The target is dUTPase: MELTKLFDVQAGLKKHIGYKGKDKFSKMMLAMLVEFMECANDWRGFKYWSENPKPKKTLLEEYVDGLHFVLETGLDMLENGDIRILPKYAAAYQSSYEKGDKQIIRQYKQLTHTALYIDREAEVGANHLDAEYGELIGQYLYLGSLLGFTEEQIEQAYMEKNKVNHQRQENGY

The starting binder is a nanobody (VHH): QLQLVESGGGLVQAGGSMRLSCAASRNIIGLLTGWHRQAPGKQRELVAKIKNEYIYYADSVKGRFTISRDNTKNTVYLQMNSLKVEDTAVYYCAAYSFSEGSEYWGQGTQVTVSS

The nanobody sits across a helical surface of the target and a neighbouring loop. In CDR2, binder Lys49 grips the loop's His128 and pairs with target Glu132, while binder Lys51 pairs with target Glu135. CDR1 also touches target Glu132, and CDR3 reaches across to target Gln110, Tyr117 and Arg120. Numbering is sequential along each chain rather than by an antibody scheme, and every edit is to the binder.

All structures and binding effects here are computed, not measured. Each design is compared with the working design, meaning the best so far.

## Design 1

Q: Is it true that Lys49Leu/Tyr56Phe/Ser99Phe would leave binding unaffected?

A: No, predicted binding drops sharply, and the starting sequence remains the working design. Binder Lys49 hydrogen-bonds to target His128 and forms a salt bridge with Glu132, while binder Tyr56 and the Ser99 backbone hydrogen-bond to target Asn127 and Gln110, respectively. The variant has no reliable placement. Losing the lysine's amine and the tyrosine's hydroxyl may explain this, as may the added bulk at 99.

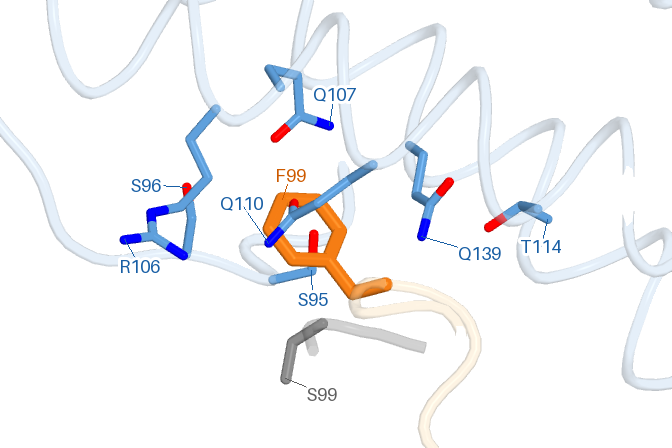
Ser99Phe laid onto the earlier pose near target Gln110, Thr114 and Gln139, with the old side chain gray, the new one orange and target residues blue. These views use one predicted model apiece and draw its polar contacts as dashes; the discussion ignores those that don't recur across predictions.

## Design 2

Q: What happens to binding when the binder carries Lys51His/Phe98Tyr?

A: Predicted binding deteriorates badly, so neither edit stays. Binder Lys51 pairs with target Glu135, and binder Phe98 rests against target Glu132 and Glu135. Histidine is shorter than lysine and mostly neutral, and tyrosine adds a hydroxyl that needs room and a partner. With no dependable structure, either edit could be responsible.

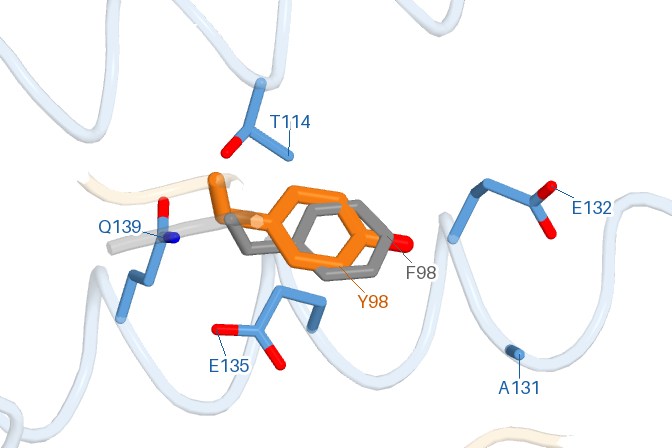
Phe98Tyr with target Thr114, Glu132, Glu135 and Gln139.

## Design 3

Q: Could Lys51Leu give the binder a tighter hold on the target?

A: Yes, the predicted hold is tighter, and this becomes the working design. The salt bridge to target Glu135 gives way to packing against both Ala131 and Glu135. Elsewhere, binder Leu32 gains contact with target Tyr117, and binder Ser99 loses its bond to target Gln110. An exposed salt bridge competes with water, so covering the alanine's methyl group and the glutamate's carbon stem may be worth more here.

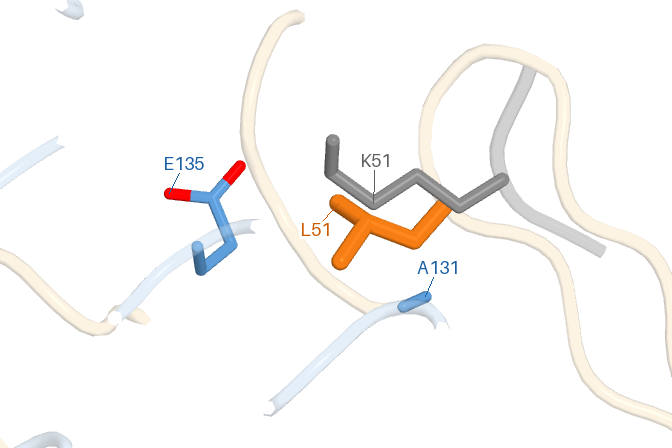
Lys51Leu with target Ala131 and Glu135.

## Design 4

Q: Would leaving Leu32Arg/Lys49Tyr off the panel mean missing a better binder?

A: No, predicted binding declines steeply, so it can go. Binder Leu32 lies against target Tyr117 and Glu132, and binder Lys49 links target His128 and Glu132. The variant finds no convincing fit. Arginine offers a replacement positive charge, but the pair probably cannot reproduce the leucine's packing and the lysine's bonding geometry.

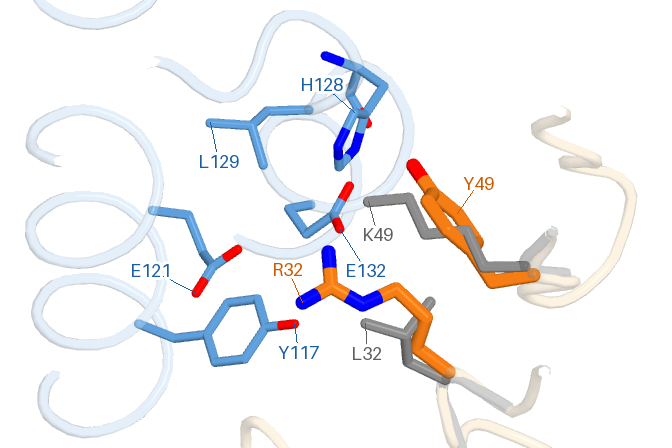
Leu32Arg/Lys49Tyr laid onto the earlier pose near target Tyr117, His128 and Glu132.

## Design 5

Q: Is it true that Tyr54Trp/Tyr56Leu/Gly101Trp would make no difference to binding?

A: No, computed binding falls a long way, and the edits are discarded. Binder Tyr54 and Tyr56 cover target Ala131 and His128, respectively, while binder Gly101 only grazes target His113. Two new tryptophans may crowd the interface, but the modelled complex is too uncertain to show it.

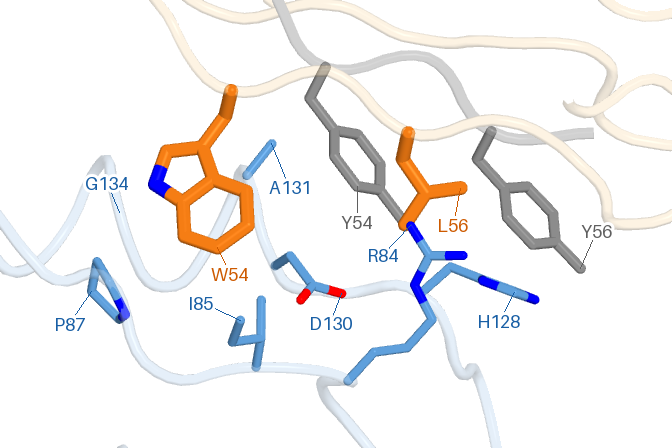
Tyr54Trp/Tyr56Leu with target His128, Asp130, Ala131 and Gly134.

## Design 6

Q: What happens to binding with Lys49Gln/Tyr96Trp/Phe98His?

A: It is predicted to be far weaker, and the working design stands. Glutamine lacks the charge that binder Lys49 offers target Glu132. Tryptophan lacks the hydroxyl of binder Tyr96, a residue that bonds to the target's His113 backbone and leans on Tyr117. Histidine puts a more polar ring where binder Phe98 meets target Thr114, Glu132 and Glu135. No trustworthy structure emerges to separate these effects.

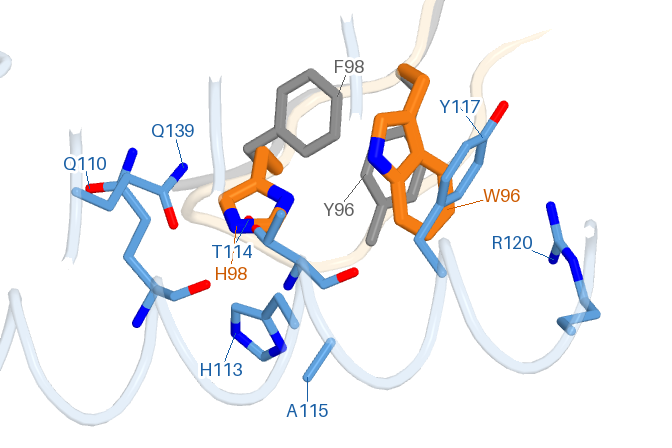
Tyr96Trp/Phe98His laid onto the earlier pose near target His113, Thr114 and Tyr117.

## Design 7

Q: Could Leu51Met/Tyr96Ala/Ser99Arg tighten the binder's hold?

A: No, the modelled hold is looser, so the edits are dropped. Binder Met51 keeps the leucine's contacts, and Ala96 still touches target Tyr117 but loses the His113 backbone bond. Binder Arg99 gains a backbone hydrogen bond with target Gln110, and binder Phe98 picks up target His113, Tyr117 and Gln139. However, binder Leu46 and Lys49 lose contacts with target His128. The losses there and at 96 seem to outweigh the gains.

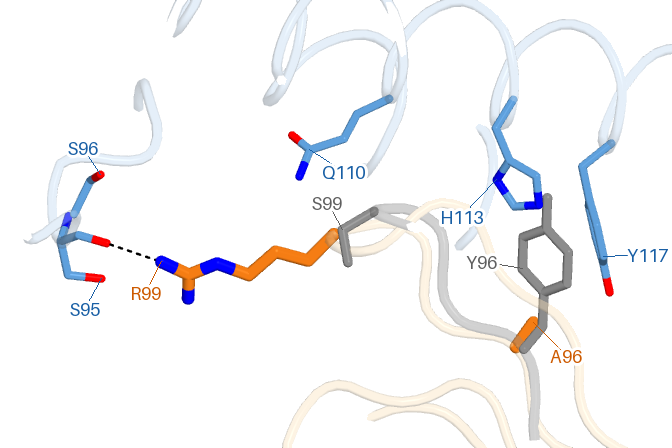
Tyr96Ala/Ser99Arg with target Gln110, His113 and Tyr117.

## Design 8

Q: If I skip Leu51His/Tyr54Met/Phe98Thr, do I miss a better binder?

A: No, predicted binding is much poorer, and nothing carries forward. Binder Leu51 and Tyr54 both cover target Ala131, while binder Phe98 spans target Thr114, Glu132 and Glu135. The variant cannot be placed with confidence. A polar histidine and a short threonine plausibly give up much of that nonpolar packing.

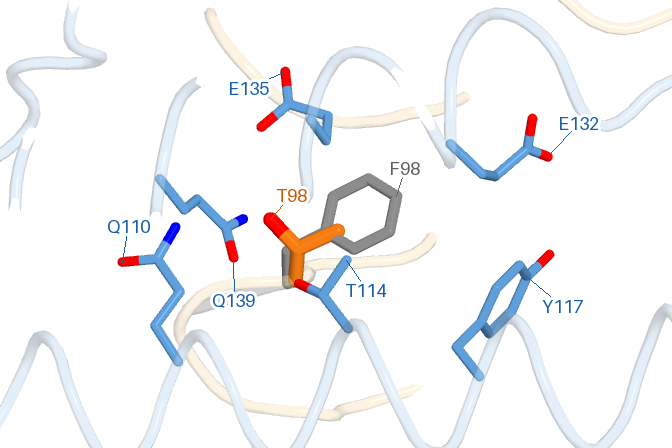
Phe98Thr laid onto the earlier pose near target Thr114, Glu132 and Glu135.

## Design 9

Q: Is it true that Asn52Arg/Ser102Arg/Glu103Asp would leave binding unaffected?

A: No, predicted binding rises, and all three edits join the working design. Binder Asn52 hydrogen-bonds to target Glu135, whereas the longer, charged arginine forms a salt bridge with it and also lies against target Tyr93. Binder position 102 makes no lasting contact either way. At 103, the shorter aspartate gives up a salt bridge to target Arg120 and just brushes Tyr117. Binder Arg52 is the likeliest source of the gain, though this design does not isolate it.

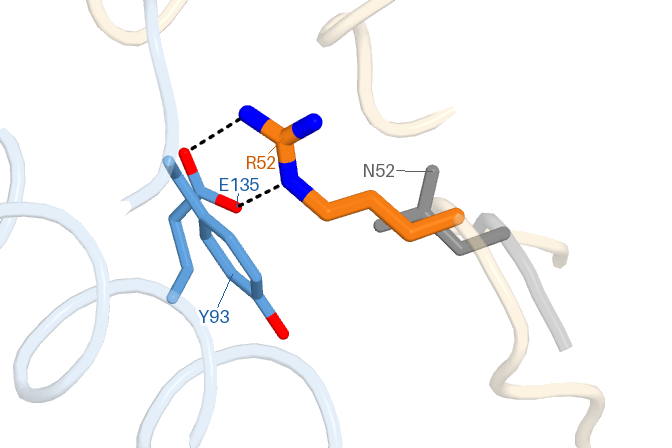
Asn52Arg with target Tyr93 and Glu135.

## Design 10

Q: How does binding respond to Leu51Ile/Tyr56Val?

A: It is predicted to deteriorate severely, so both edits are set aside. Binder Ile51 keeps target Ala131 and adds Glu135, binder Val56 still meets target His128, and binder Tyr54 gains target Gly134. But binder Leu32 loses target Tyr117, and binder Lys49 loses a hydrogen bond to target His128. Both new side chains branch close to the backbone and may shift the fit, although the contacts only partly explain so large a drop.

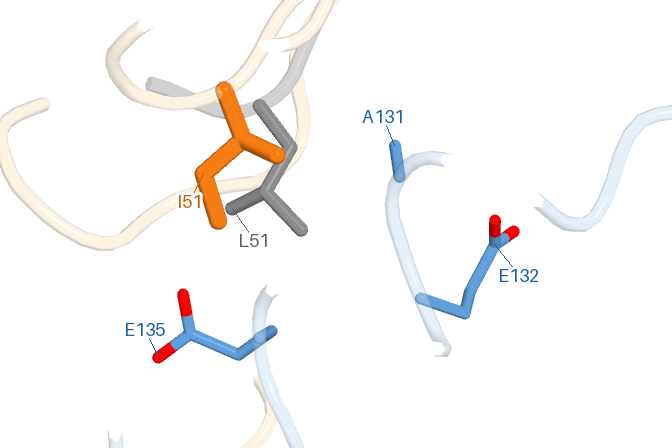
Leu51Ile with target Ala131, Glu132 and Glu135.

## Design 11

Q: Could Tyr56Leu/Tyr96Phe/Ser99Val give a firmer grip on the target?

A: No, the predicted grip is looser, and the working design stays. Binder Leu56 and Phe96 preserve packing with target His128 and Tyr117, respectively, and binder Val99 gains a backbone hydrogen bond with target His113. As in design 7, though, binder Leu46 and Lys49 lose contacts with target His128. The ring of binder Tyr56 may help keep that histidine seated.

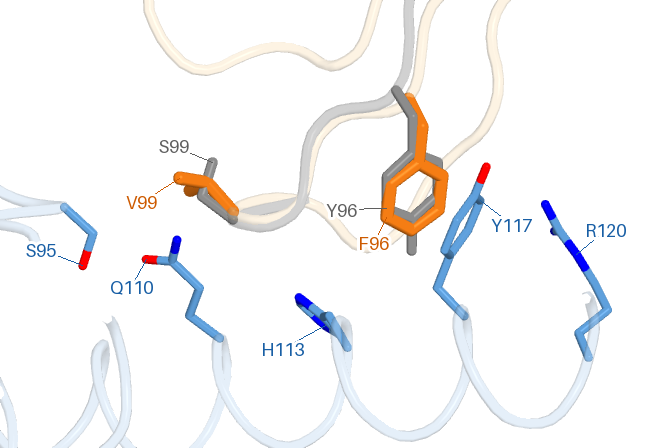
Tyr96Phe/Ser99Val with target Gln110, His113 and Tyr117.

## Design 12

Q: Would passing over Ser97Asp mean missing a better binder?

A: No, predicted binding is about the same, and the serine stays. Neither residue makes steady contact with the target. Although its neighbours in CDR3 are both in the interface, binder position 97 seems to accept a negative charge with little consequence.

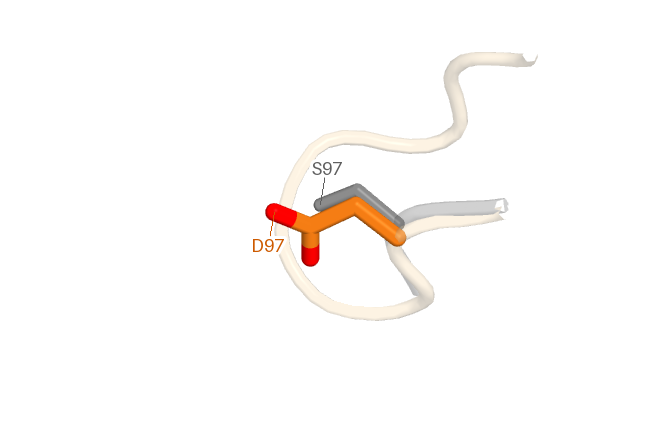
Ser97Asp, with no target residue close enough to be drawn.

## Design 13

Q: Is it true that Arg52Tyr/Tyr96Met would leave binding as it is?

A: No, predicted binding drops heavily, and the pair is discarded. Tyrosine cannot replace the salt bridge from binder Arg52 to target Glu135, and methionine has no ring to lay against target Tyr117 as binder Tyr96 does. Both losses could matter, but the variant has no credible bound structure to inspect.

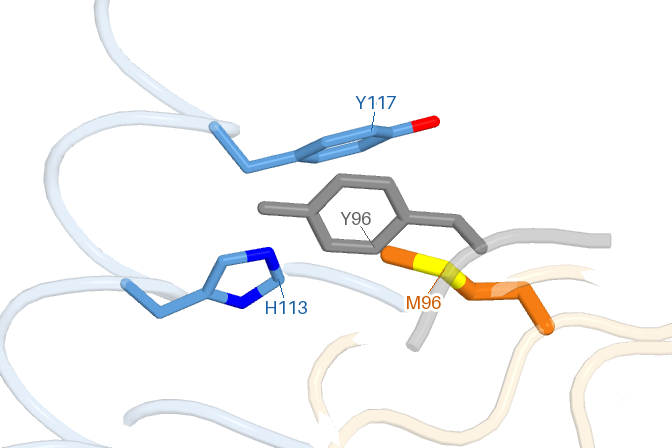
Tyr96Met with target His113 and Tyr117.

## Design 14

Q: What happens when the binder carries Tyr96Ile/Phe98Trp?

A: Binding is expected to be far weaker, so neither edit is kept. Binder Tyr96 rests on target Tyr117, and binder Phe98 sits among target Gln110, Thr114 and Glu135. The variant's position on the target is unresolved. Removing one ring while enlarging the other probably spoils the match between CDR3 and the helices.

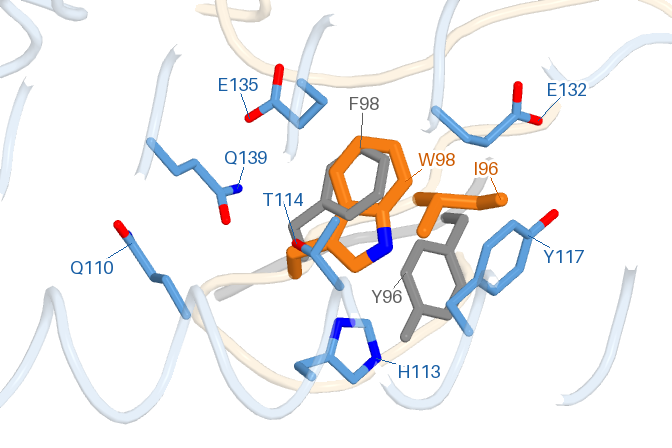
Tyr96Ile/Phe98Trp with target Gln110, Thr114, Tyr117 and Glu135.

## Design 15

Q: Could Ile29Ala/Leu31Ile give the binder a tighter hold?

A: Yes, the computed hold is tighter, and both edits enter the working design. Neither CDR1 position touches the target consistently, before or after, so contacts do not explain the gain. One possibility is that the edits help the loop settle around nearby binder Leu32.

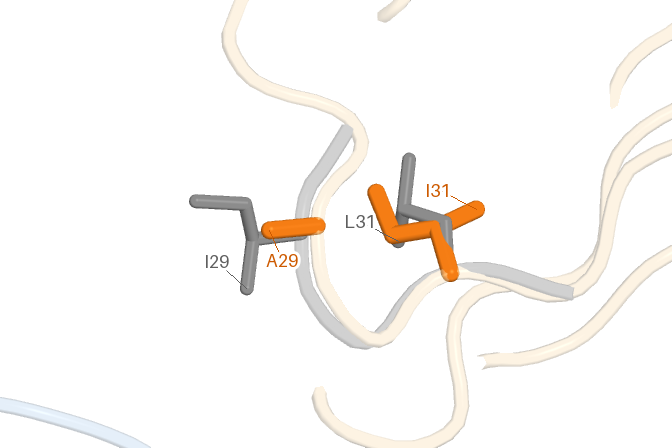
Ile29Ala/Leu31Ile, with no target residue near enough to be drawn.

## Design 16

Q: If I leave Arg52Ile off the panel, do I miss a better binder?

A: No, predicted binding declines sharply, and the arginine stays. Binder Arg52 lies against target Tyr93 and pairs with Glu135, while isoleucine only skims the glutamate. This single edit supports the inference from design 9 that reach and positive charge both count here.

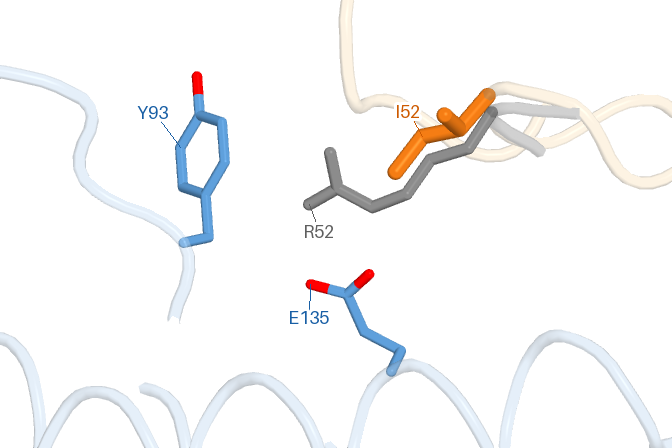
Arg52Ile with target Tyr93 and Glu135.

## Design 17

Q: Is it true that Leu32Gln would leave binding unaffected?

A: No, predicted binding falls steeply, so the leucine is kept. Glutamine trades packing against target Tyr117 and Glu132 for a hydrogen bond to Glu132. Binder Phe98 gains contact with target Tyr117, but binder Tyr96 loses its bond to the target's His113 backbone. The new hydrogen bond apparently cannot repay the lost nonpolar packing, which also fits the result with arginine in design 4.

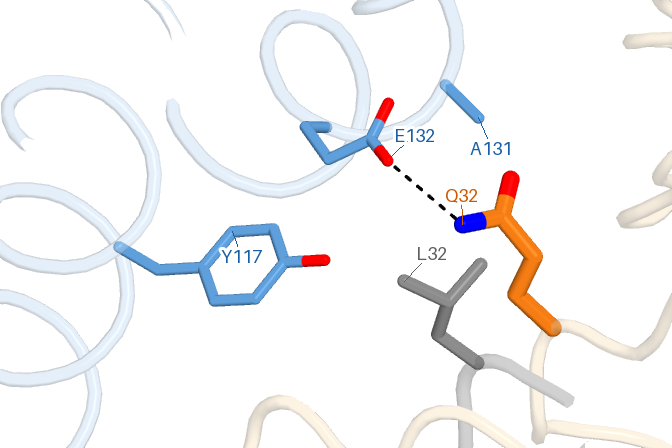
Leu32Gln with target Tyr117, Ala131 and Glu132.

## Design 18

Q: What happens to binding with Tyr96Gln?

A: It is predicted to deteriorate greatly, and the tyrosine stays. Binder Tyr96 bonds to the target's His113 backbone and rests against Tyr117. With glutamine, the nanobody adopts a different pose, in which the new residue touches and hydrogen-bonds to target Tyr93 instead. This suggests that the tyrosine helps set the orientation of the whole binder.

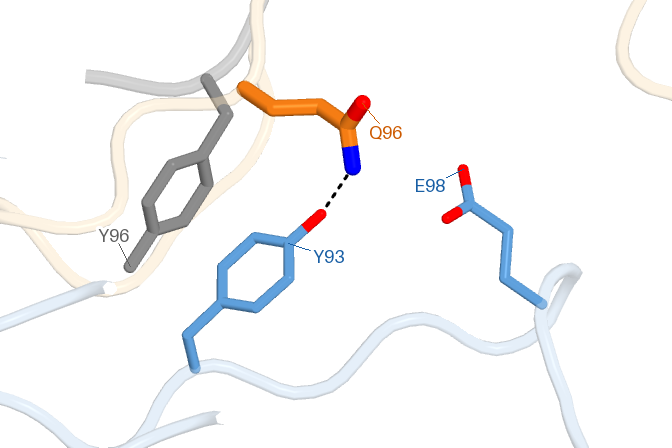
Tyr96Gln with target Tyr93 and Glu98, the old binder laid onto the new pose.

## The final design

The best overall is design 15: QLQLVESGGGLVQAGGSMRLSCAASRNIAGILTGWHRQAPGKQRELVAKILREYIYYADSVKGRFTISRDNTKNTVYLQMNSLKVEDTAVYYCAAYSFSEGRDYWGQGTQVTVSS

It carries Ile29Ala/Leu31Ile/Lys51Leu/Asn52Arg/Ser102Arg/Glu103Asp and is predicted to bind far better than the start, with a confidently modelled interface. In this structure binder Asp103 does form a salt bridge with target Arg120, so the loss seen in design 9 is not a fixed consequence of the shorter side chain.

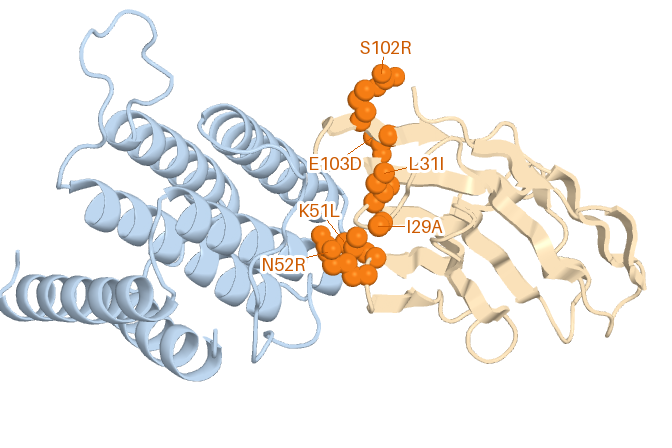
The final complex, with the target pale blue, the binder pale orange and side chains that differ from the start shown as orange spheres.

## What this target wants

Around target His128, the predictions favor binder Lys49, which bonds to the histidine and pairs with target Glu132, flanked by binder Leu46 and Tyr56. Every design that changes 49 or 56 fares worse, though always with other edits present.

Around target Ala131 and Glu135, they favor a division of labour. Binder Leu51 and Tyr54 supply packing, while a long, positive Arg52 supplies the salt bridge and reaches target Tyr93. Placement of the charge seems to matter, since leucine outperforms lysine at 51.

Along the target's helical stretch from Gln110 to Arg120, they favor a nonpolar leucine at binder position 32, tyrosine at 96 and phenylalanine at 98, with an acidic residue at 103 facing the arginine. Away from the interface, alanine at 29 and isoleucine at 31 help as a pair.

The predictions argue against polar residues at binder position 32, uncharged replacements for Arg52, swapping out the rings at 96 and 98, and any gain in contacts that comes at the expense of the grip on target His128.